The starting design is a 93-residue minibinder that rests three strands and nearby loops against its target, the UPF0235 protein F1847_02835 from Thermodesulfobacterium (possibly just one domain of it). All structures and binding effects here are computed, and none was measured experimentally.

Target sequence: MVLEVKVHPEKKKDRVLGYKLPNFLEVELRAKPQNNQANEALKQLLSTIFKISEGQIKIIKGKTQPKKLVNLEGLDQSQFEVYIKKFLKKE

Starting design: GEEAERAYRLALRALREFKAAGGAAKIRELLAARRAGRPLLVQFGRYYFYSSAEGFFFVDDEDEEDEPEGEEYEYRQRERSRARARALREVLQ

Structure prediction before any mutation:
Amino acid sequence: MVLEVKVHPEKKKDRVLGYKLPNFLEVELRAKPQNNQANEALKQLLSTIFKISEGQIKIIKGKTQPKKLVNLEGLDQSQFEVYIKKFLKKE
Amino acid sequence: GEEAERAYRLALRALREFKAAGGAAKIRELLAARRAGRPLLVQFGRYYFYSSAEGFFFVDDEDEEDEPEGEEYEYRQRERSRARARALREVLQ
Repeated sequence: MVLEVKVHPEKKKDRVLGYKLPNFLEVELRAKPQNNQANEALKQLLSTIFKISEGQIKIIKGKTQPKKLVNLEGLDQSQFEVYIKKFLKKE
Repeated sequence: GEEAERAYRLALRALREFKAAGGAAKIRELLAARRAGRPLLVQFGRYYFYSSAEGFFFVDDEDEEDEPEGEEYEYRQRERSRARARALREVLQ
């Protein structure tokens, strides 16, 4: 499935601020935006949340912008909703 | 404007290539998804076509430049999205 992700880099920790159905996610990352650091940190965070490998995650649009379009190979809508809710309960 | 015309031409060319490769059914799904406001991503080689409530988007994965964003470009972004949506409708005609 595809996600619309809003990223806030250079924050105190990697965390999910919130989500909006069907496919919106807002996150904070410790990583700086430069040298692809935030994009790699984003893939690592999404891999952790959704239990997929980083190789299943591709930033399609917004590689240099805070608003990104991200494809998550092998994830469906119900898995998105289940995993994001589980992750937010543990935070 | 010039940006909207370019967005239209690039999207139409990519959609015509996809249609010629047998993508008509997927193009119909993209149009239906756009009208419904339902997110749908379709890949054709280097091209990504994306329908959402926010509009219709086209990405050439070999083009490394992102489009400008911000309040002063908000009108231009909407015009590009409308131009791409026009291409999406017209390629099926």

The binder's Leu41, Tyr48, Tyr50 and Val59 cover a strand surface that includes target Val2, Ile60 and Leu69. Around this patch, binder Pro39 meets target Pro22 and Asn23, binder Asp61 pairs with target Lys58, and binder Asp66 and Glu69 reach the target loop from Gly62 to Gln65. Every edit is made to the binder and judged against the working design, the best one so far.

## Design 1: position 50

The edit p.Tyr50Val shortens a second-strand residue that packs against target Val2, Glu4 and Leu69 and hydrogen-bonds to Glu4 and Asn23. Predicted binding is about the same, and the working design stays. Valine keeps the contacts with Val2 and Leu69, while binder Ser52 and the backbone of Ala53 take up hydrogen bonds to target Glu4. These neighbours may make up for the missing hydroxyl.

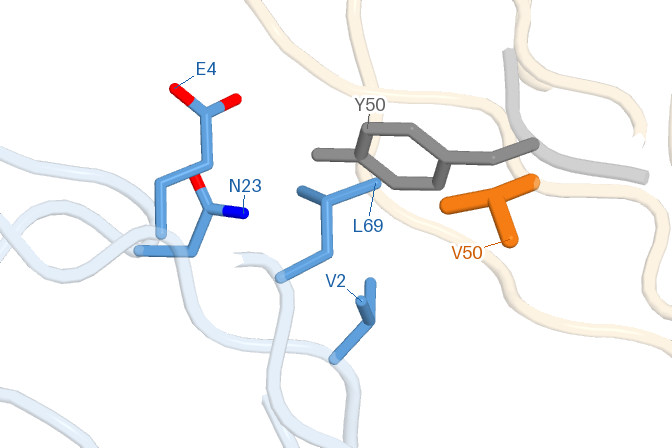
The edit p.Tyr50Val beside target Val2, Glu4, Asn23 and Leu69, with the old side chain gray, the new one orange and target residues blue. In every panel, a dashed line is a polar contact in that particular model; the text counts only contacts that most of the models share.

## Design 2: position 41

Leu41, on the first strand, touches target Val2, Ile60 and Asn71, and p.Leu41Ala cuts it to a methyl group. This is expected to hurt. Alanine reaches only Val2, and the binder shifts, probably because a space in the hydrophobic patch is left unfilled.

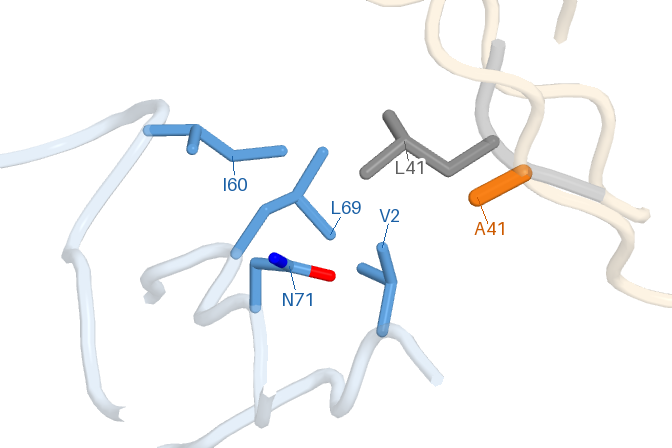
The edit p.Leu41Ala with target Val2, Ile60, Leu69 and Asn71.

## Design 3: position 61

With p.Asp61Ala, the third strand gives up the carboxylate that forms a salt bridge with target Lys58. By the model, this design is less likely to bind. Alanine makes no lasting contact, and although binder Tyr48 gains a hydrogen bond to that lysine, the binder's loop loses contacts with target Thr64 and Gln65. Both the lost charge pair and the looser loop could contribute.

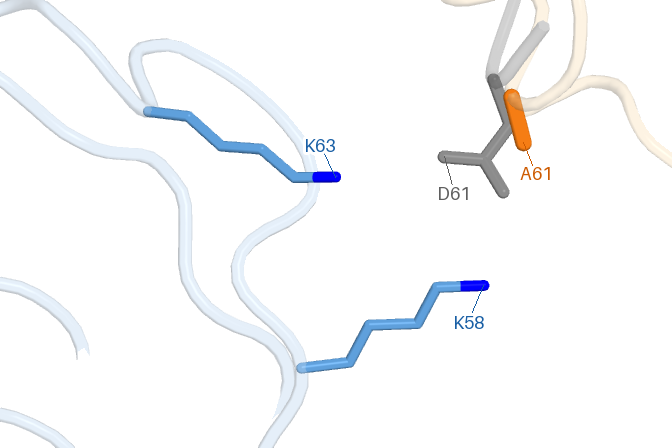
The edit p.Asp61Ala with target Lys58 and Lys63.

## Design 4: positions 39 and 50

The pair p.Pro39Asn/p.Tyr50Lys replaces the loop proline lying against target Pro22 and Asn23, along with the tyrosine over target Val2, Glu4 and Leu69. The design is predicted to bind far worse. The model cannot place it reliably, so there are no new contacts to read. Putting polar groups on two packing surfaces may be the cause, but the effects cannot be separated.

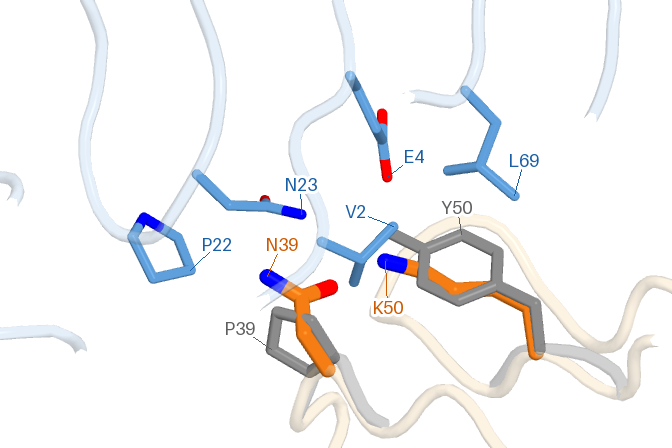
The variant p.Pro39Asn/p.Tyr50Lys laid onto the earlier pose, with target Val2, Glu4, Pro22, Asn23 and Leu69.

## Design 5: positions 50 and 54

In p.Tyr50Trp/p.Glu54Asp, the same tyrosine grows and a loop glutamate that only grazes target Glu4 shortens. The model finds binding much less likely, and gives no trustworthy placement. An indole may be too bulky for the tyrosine's site, though tryptophan is not tested alone.

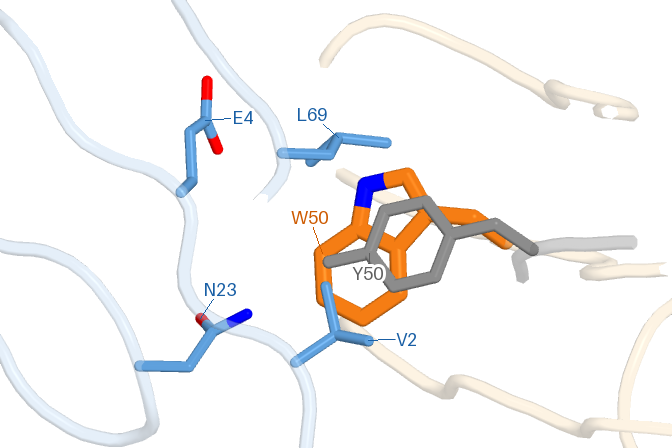
The edit p.Tyr50Trp with target Val2, Glu4, Asn23 and Leu69.

## Design 6: position 39

The edit p.Pro39Val exchanges the ring that touches target Pro22 and Asn23 for a branched side chain of similar size. Predicted binding is worse. Valine keeps Asn23 but loses Pro22, and a new salt bridge from binder Glu67 to target Lys61 does not compensate. Proline's shape and restricted backbone may matter more here than hydrophobicity alone.

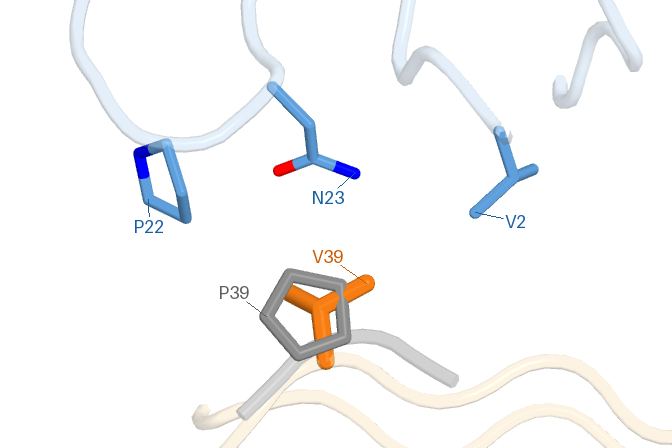
The edit p.Pro39Val with target Val2, Pro22 and Asn23.

## Design 7: position 48

Tyr48 lies on the second strand against target Lys58 and Ile60, and p.Tyr48Leu removes its aromatic ring. The edit is expected to hurt badly. Leucine hardly reaches Ile60, the binder moves, and its Leu41, Tyr50 and Val59 each lose a contact. The long, flat tyrosine seems to help seat the whole sheet.

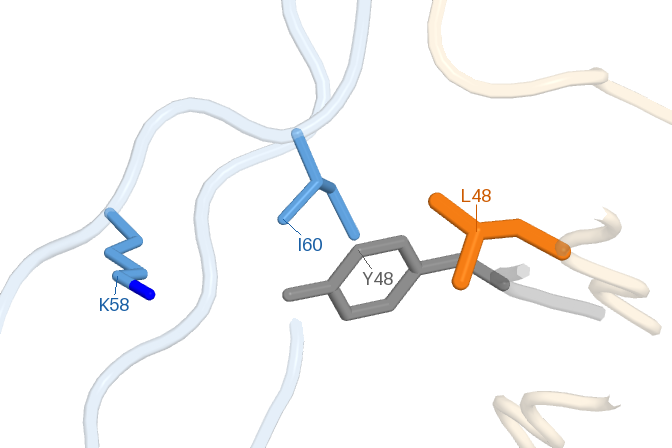
The edit p.Tyr48Leu with target Lys58 and Ile60.

## Design 8: position 41

Next, p.Leu41Trp enlarges the leucine that sits among target Val2, Ile60 and Asn71. This design is predicted to bind worse. Tryptophan lies against target Met1, Val2 and Asn23 instead, and the binder shifts. Since alanine also fares poorly, the site appears to prefer a medium-sized side chain.

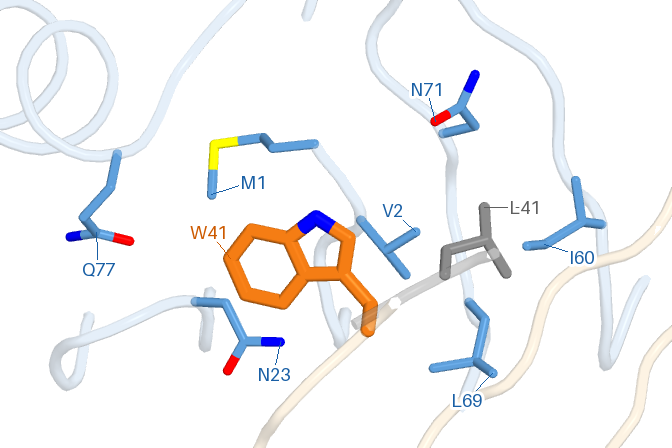
The edit p.Leu41Trp with target Met1, Val2, Asn23, Ile60, Leu69, Asn71 and Gln77.

## Design 9: positions 61 and 67

The pair p.Asp61Trp/p.Glu67Thr changes the partner of target Lys58 and a loop residue that brushes target Lys61 and Gln65. Binding becomes far less likely, by the model. Tryptophan packs against target Lys58, Ile60 and Lys63, while threonine only skims Thr64 and Gln65. Removing two negative charges near several target lysines may outweigh the added packing, but neither edit is isolated.

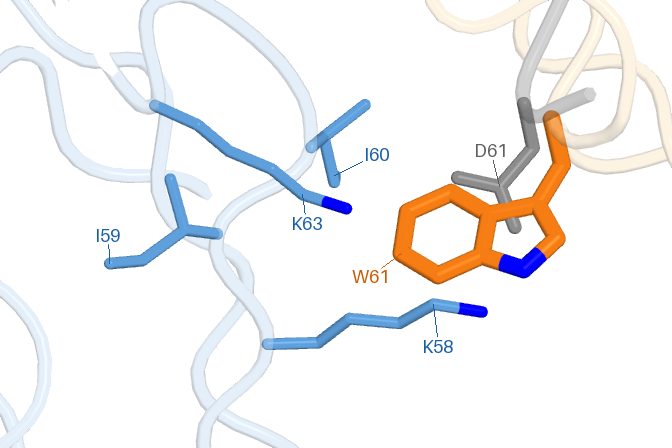
The edit p.Asp61Trp with target Lys58, Ile59, Ile60 and Lys63.

## Design 10: position 66

The edit p.Asp66His replaces a loop residue that touches target Gly62 and hydrogen-bonds to the backbone of Lys63 and Thr64, as well as the Thr64 side chain. The prediction hardly moves, and the edit is not kept. Histidine holds none of these contacts, so this elaborate network apparently adds little, perhaps because exposed groups can bond to water instead.

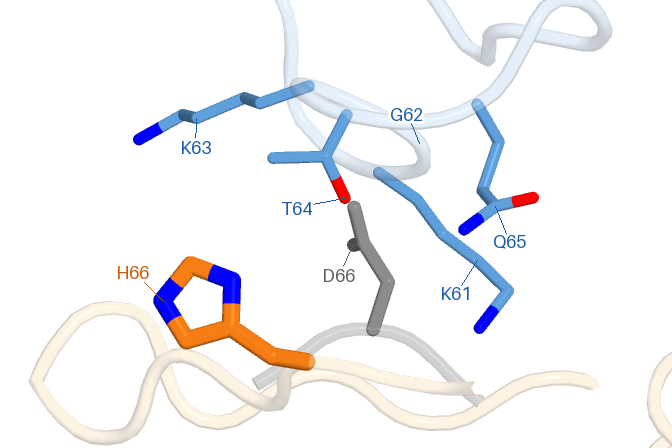
The edit p.Asp66His with the target stretch from Lys61 to Gln65.

## Design 11: positions 54 and 69

In p.Glu54Asp/p.Glu69Val, two loop glutamates change, the first at the fringe of target Glu4 and the second against target Gln65. No clear effect on binding is predicted, and the working design stands. Aspartate sits near the like-charged Glu4, and valine makes no steady contact. Binder Asp61 also loses its salt bridge, possibly offset by new contacts from binder Tyr48 to target Lys58 and binder Glu64 to target Lys61. Tolerance of Asp54 here points toward tryptophan as the problem in design 5.

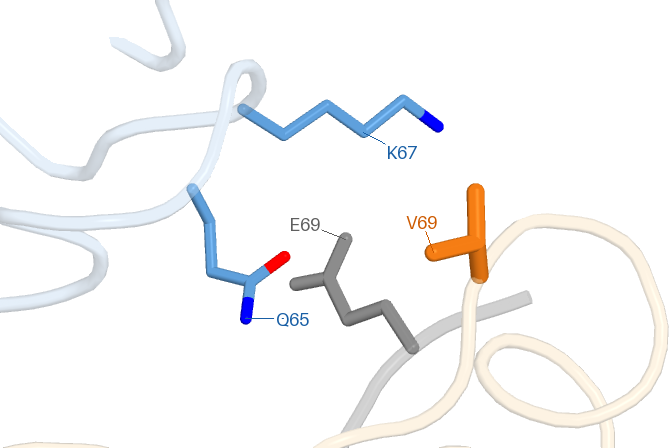
The edit p.Glu69Val with target Gln65 and Lys67.

## Design 12: position 57

Phe57, on the third strand, has only a glancing contact with target Lys61 before p.Phe57Ile. The edit is expected to help, and this becomes the working design. Isoleucine packs against that lysine, binder Tyr73 meets target Gln65, and binder Glu74 forms a salt bridge with target Lys67, although binder Asp66 loses several contacts. A beta-branched residue suits a strand and may fit the lysine's hydrocarbon stem better.

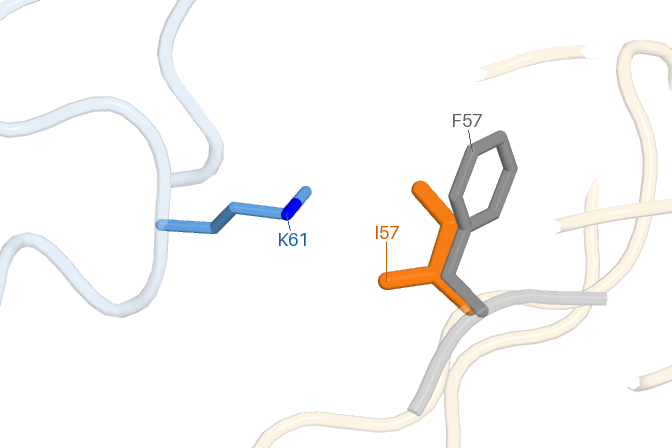
The edit p.Phe57Ile with target Lys61.

## Design 13: positions 60 and 84

The pair p.Asp60Phe/p.Arg84Ser alters a third-strand residue and a third-helix residue, neither in steady contact with the target. The result is predicted to bind better, and both edits join Ile57 in the working design. Phenylalanine packs against target Ile60, Lys61 and Leu69, while serine stays out of contact. Binder Glu64 gains a salt bridge to target Lys61, and binder Ile57 and Val59 lose packing. A ring covering hydrophobic surface is the likelier explanation, but the two edits are only tested together.

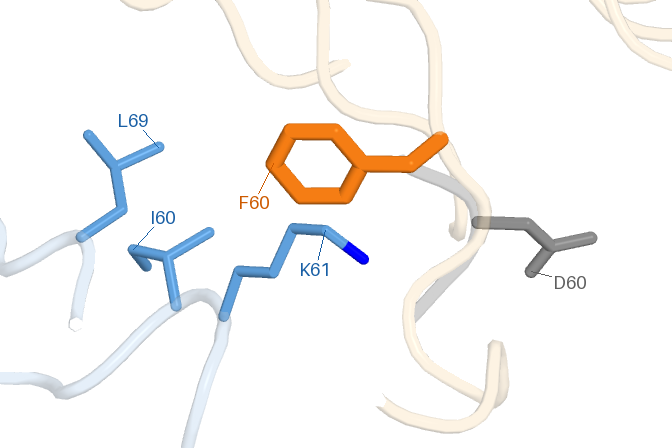
The edit p.Asp60Phe, with the old binder laid onto the new pose, beside target Ile60, Lys61 and Leu69.

## Design 14: position 39

With p.Pro39Thr, a small polar residue replaces the proline against target Pro22 and Asn23. The model rates this design less likely to bind. Threonine scarcely reaches either residue, and contacts gained elsewhere do not make up the difference. As with valine, the loss of proline's close fit is a plausible cause.

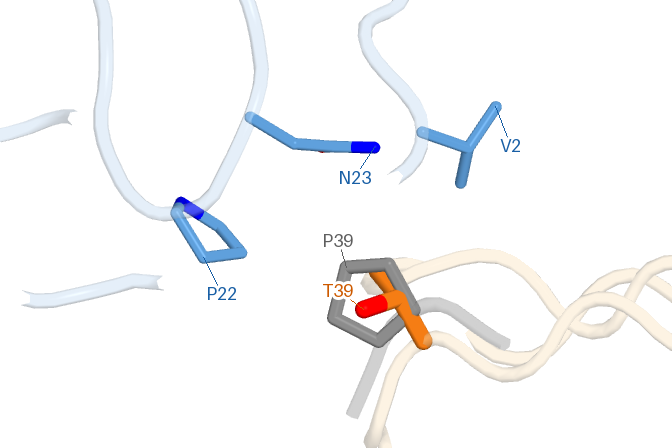
The edit p.Pro39Thr with target Val2, Pro22 and Asn23.

## Design 15: position 74

The edit p.Glu74Tyr removes the third helix's salt bridge to target Lys67. Predicted binding stays level, so the glutamate remains. Tyrosine finds no stable partner, which suggests that this charge pair contributes little.

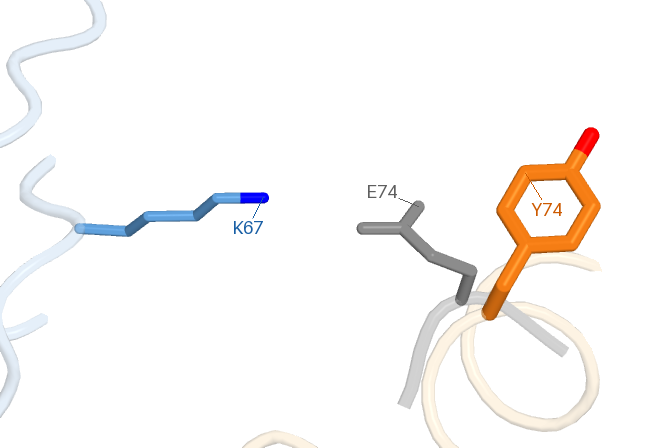
The edit p.Glu74Tyr with target Lys67.

## Design 16: position 69

Binder Glu69 now rests against target Lys67, and p.Glu69Gln swaps its carboxylate for an amide. By the model, this design is more likely to bind, and it becomes the working design. Glutamine packs along target Gln65, Pro66 and Lys67, hydrogen-bonds to the backbone of Lys67, and uses its own backbone to bond to Gln65. An amide can donate a hydrogen bond, which neither a charged glutamate nor a valine side chain can do, and this may explain the gain.

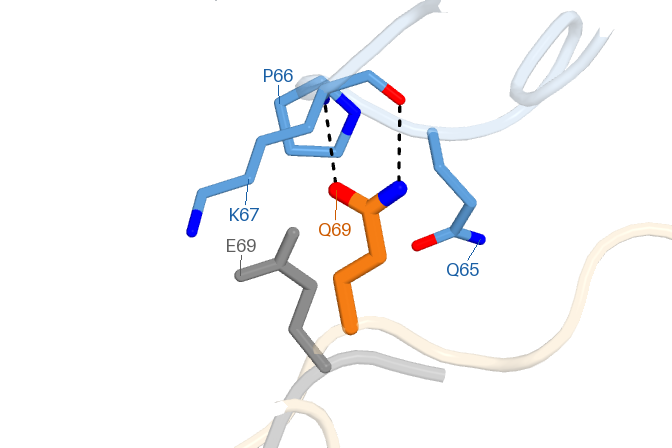
The edit p.Glu69Gln with target Gln65, Pro66 and Lys67.

## Design 17: position 54

The edit p.Glu54Ala removes a negative charge lying close to target Glu4. It is expected neither to help nor to hurt, and is not carried forward. Alanine makes no steady contact, and binder Leu41 loses touch with target Ile60. Either the repulsion is weak or its relief is offset by the lost packing.

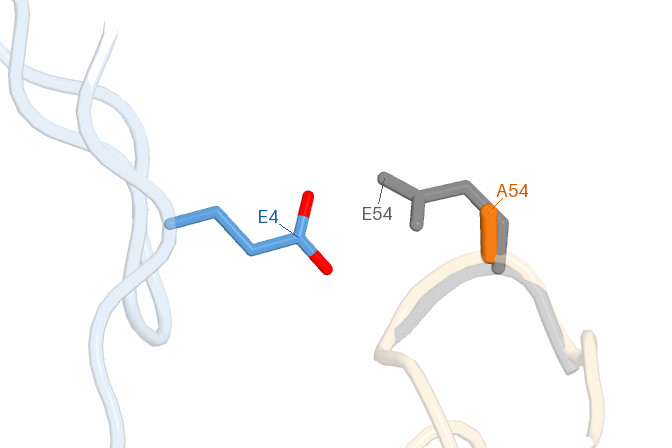
The edit p.Glu54Ala with target Glu4.

## The resulting binder

The best overall is design 16, carrying p.Phe57Ile/p.Asp60Phe/p.Glu69Gln/p.Arg84Ser. It is predicted to bind far better than the starting design, and the model is confident in its interface.

Final sequence: GEEAERAYRLALRALREFKAAGGAAKIRELLAARRAGRPLLVQFGRYYFYSSAEGFIFVFDEDEEDEPQGEEYEYRQRERSRASARALREVLQ

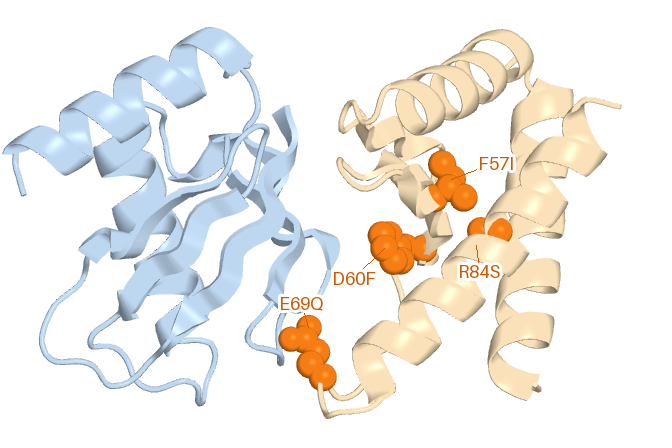
The final complex, with the target pale blue, the binder pale orange and side chains that differ from the start as orange spheres.

## What this target wants

The predictions favor well-fitted cover for the target's Val2, Ile60 and Leu69. On the binder, that means a medium-sized leucine at 41, tyrosine at 48, and tyrosine or valine at 50. They also favor isoleucine at 57 and, tested only alongside Ser84, phenylalanine at 60. At the edges, they prefer proline at 39 against target Pro22 and Asn23, and glutamine at 69 along target Gln65 to Lys67.

Binder positions 54, 66 and 74 tolerate the replacements tried. Binder Asp61 is worth keeping, since both designs that replace it are predicted to bind worse, even though its salt bridge is absent from the final complex. The predictions argue against replacing Pro39, shrinking or enlarging Leu41, and removing the ring of Tyr48. With less certainty, because these came in paired edits, they also disfavor lysine or tryptophan at 50 and tryptophan at 61.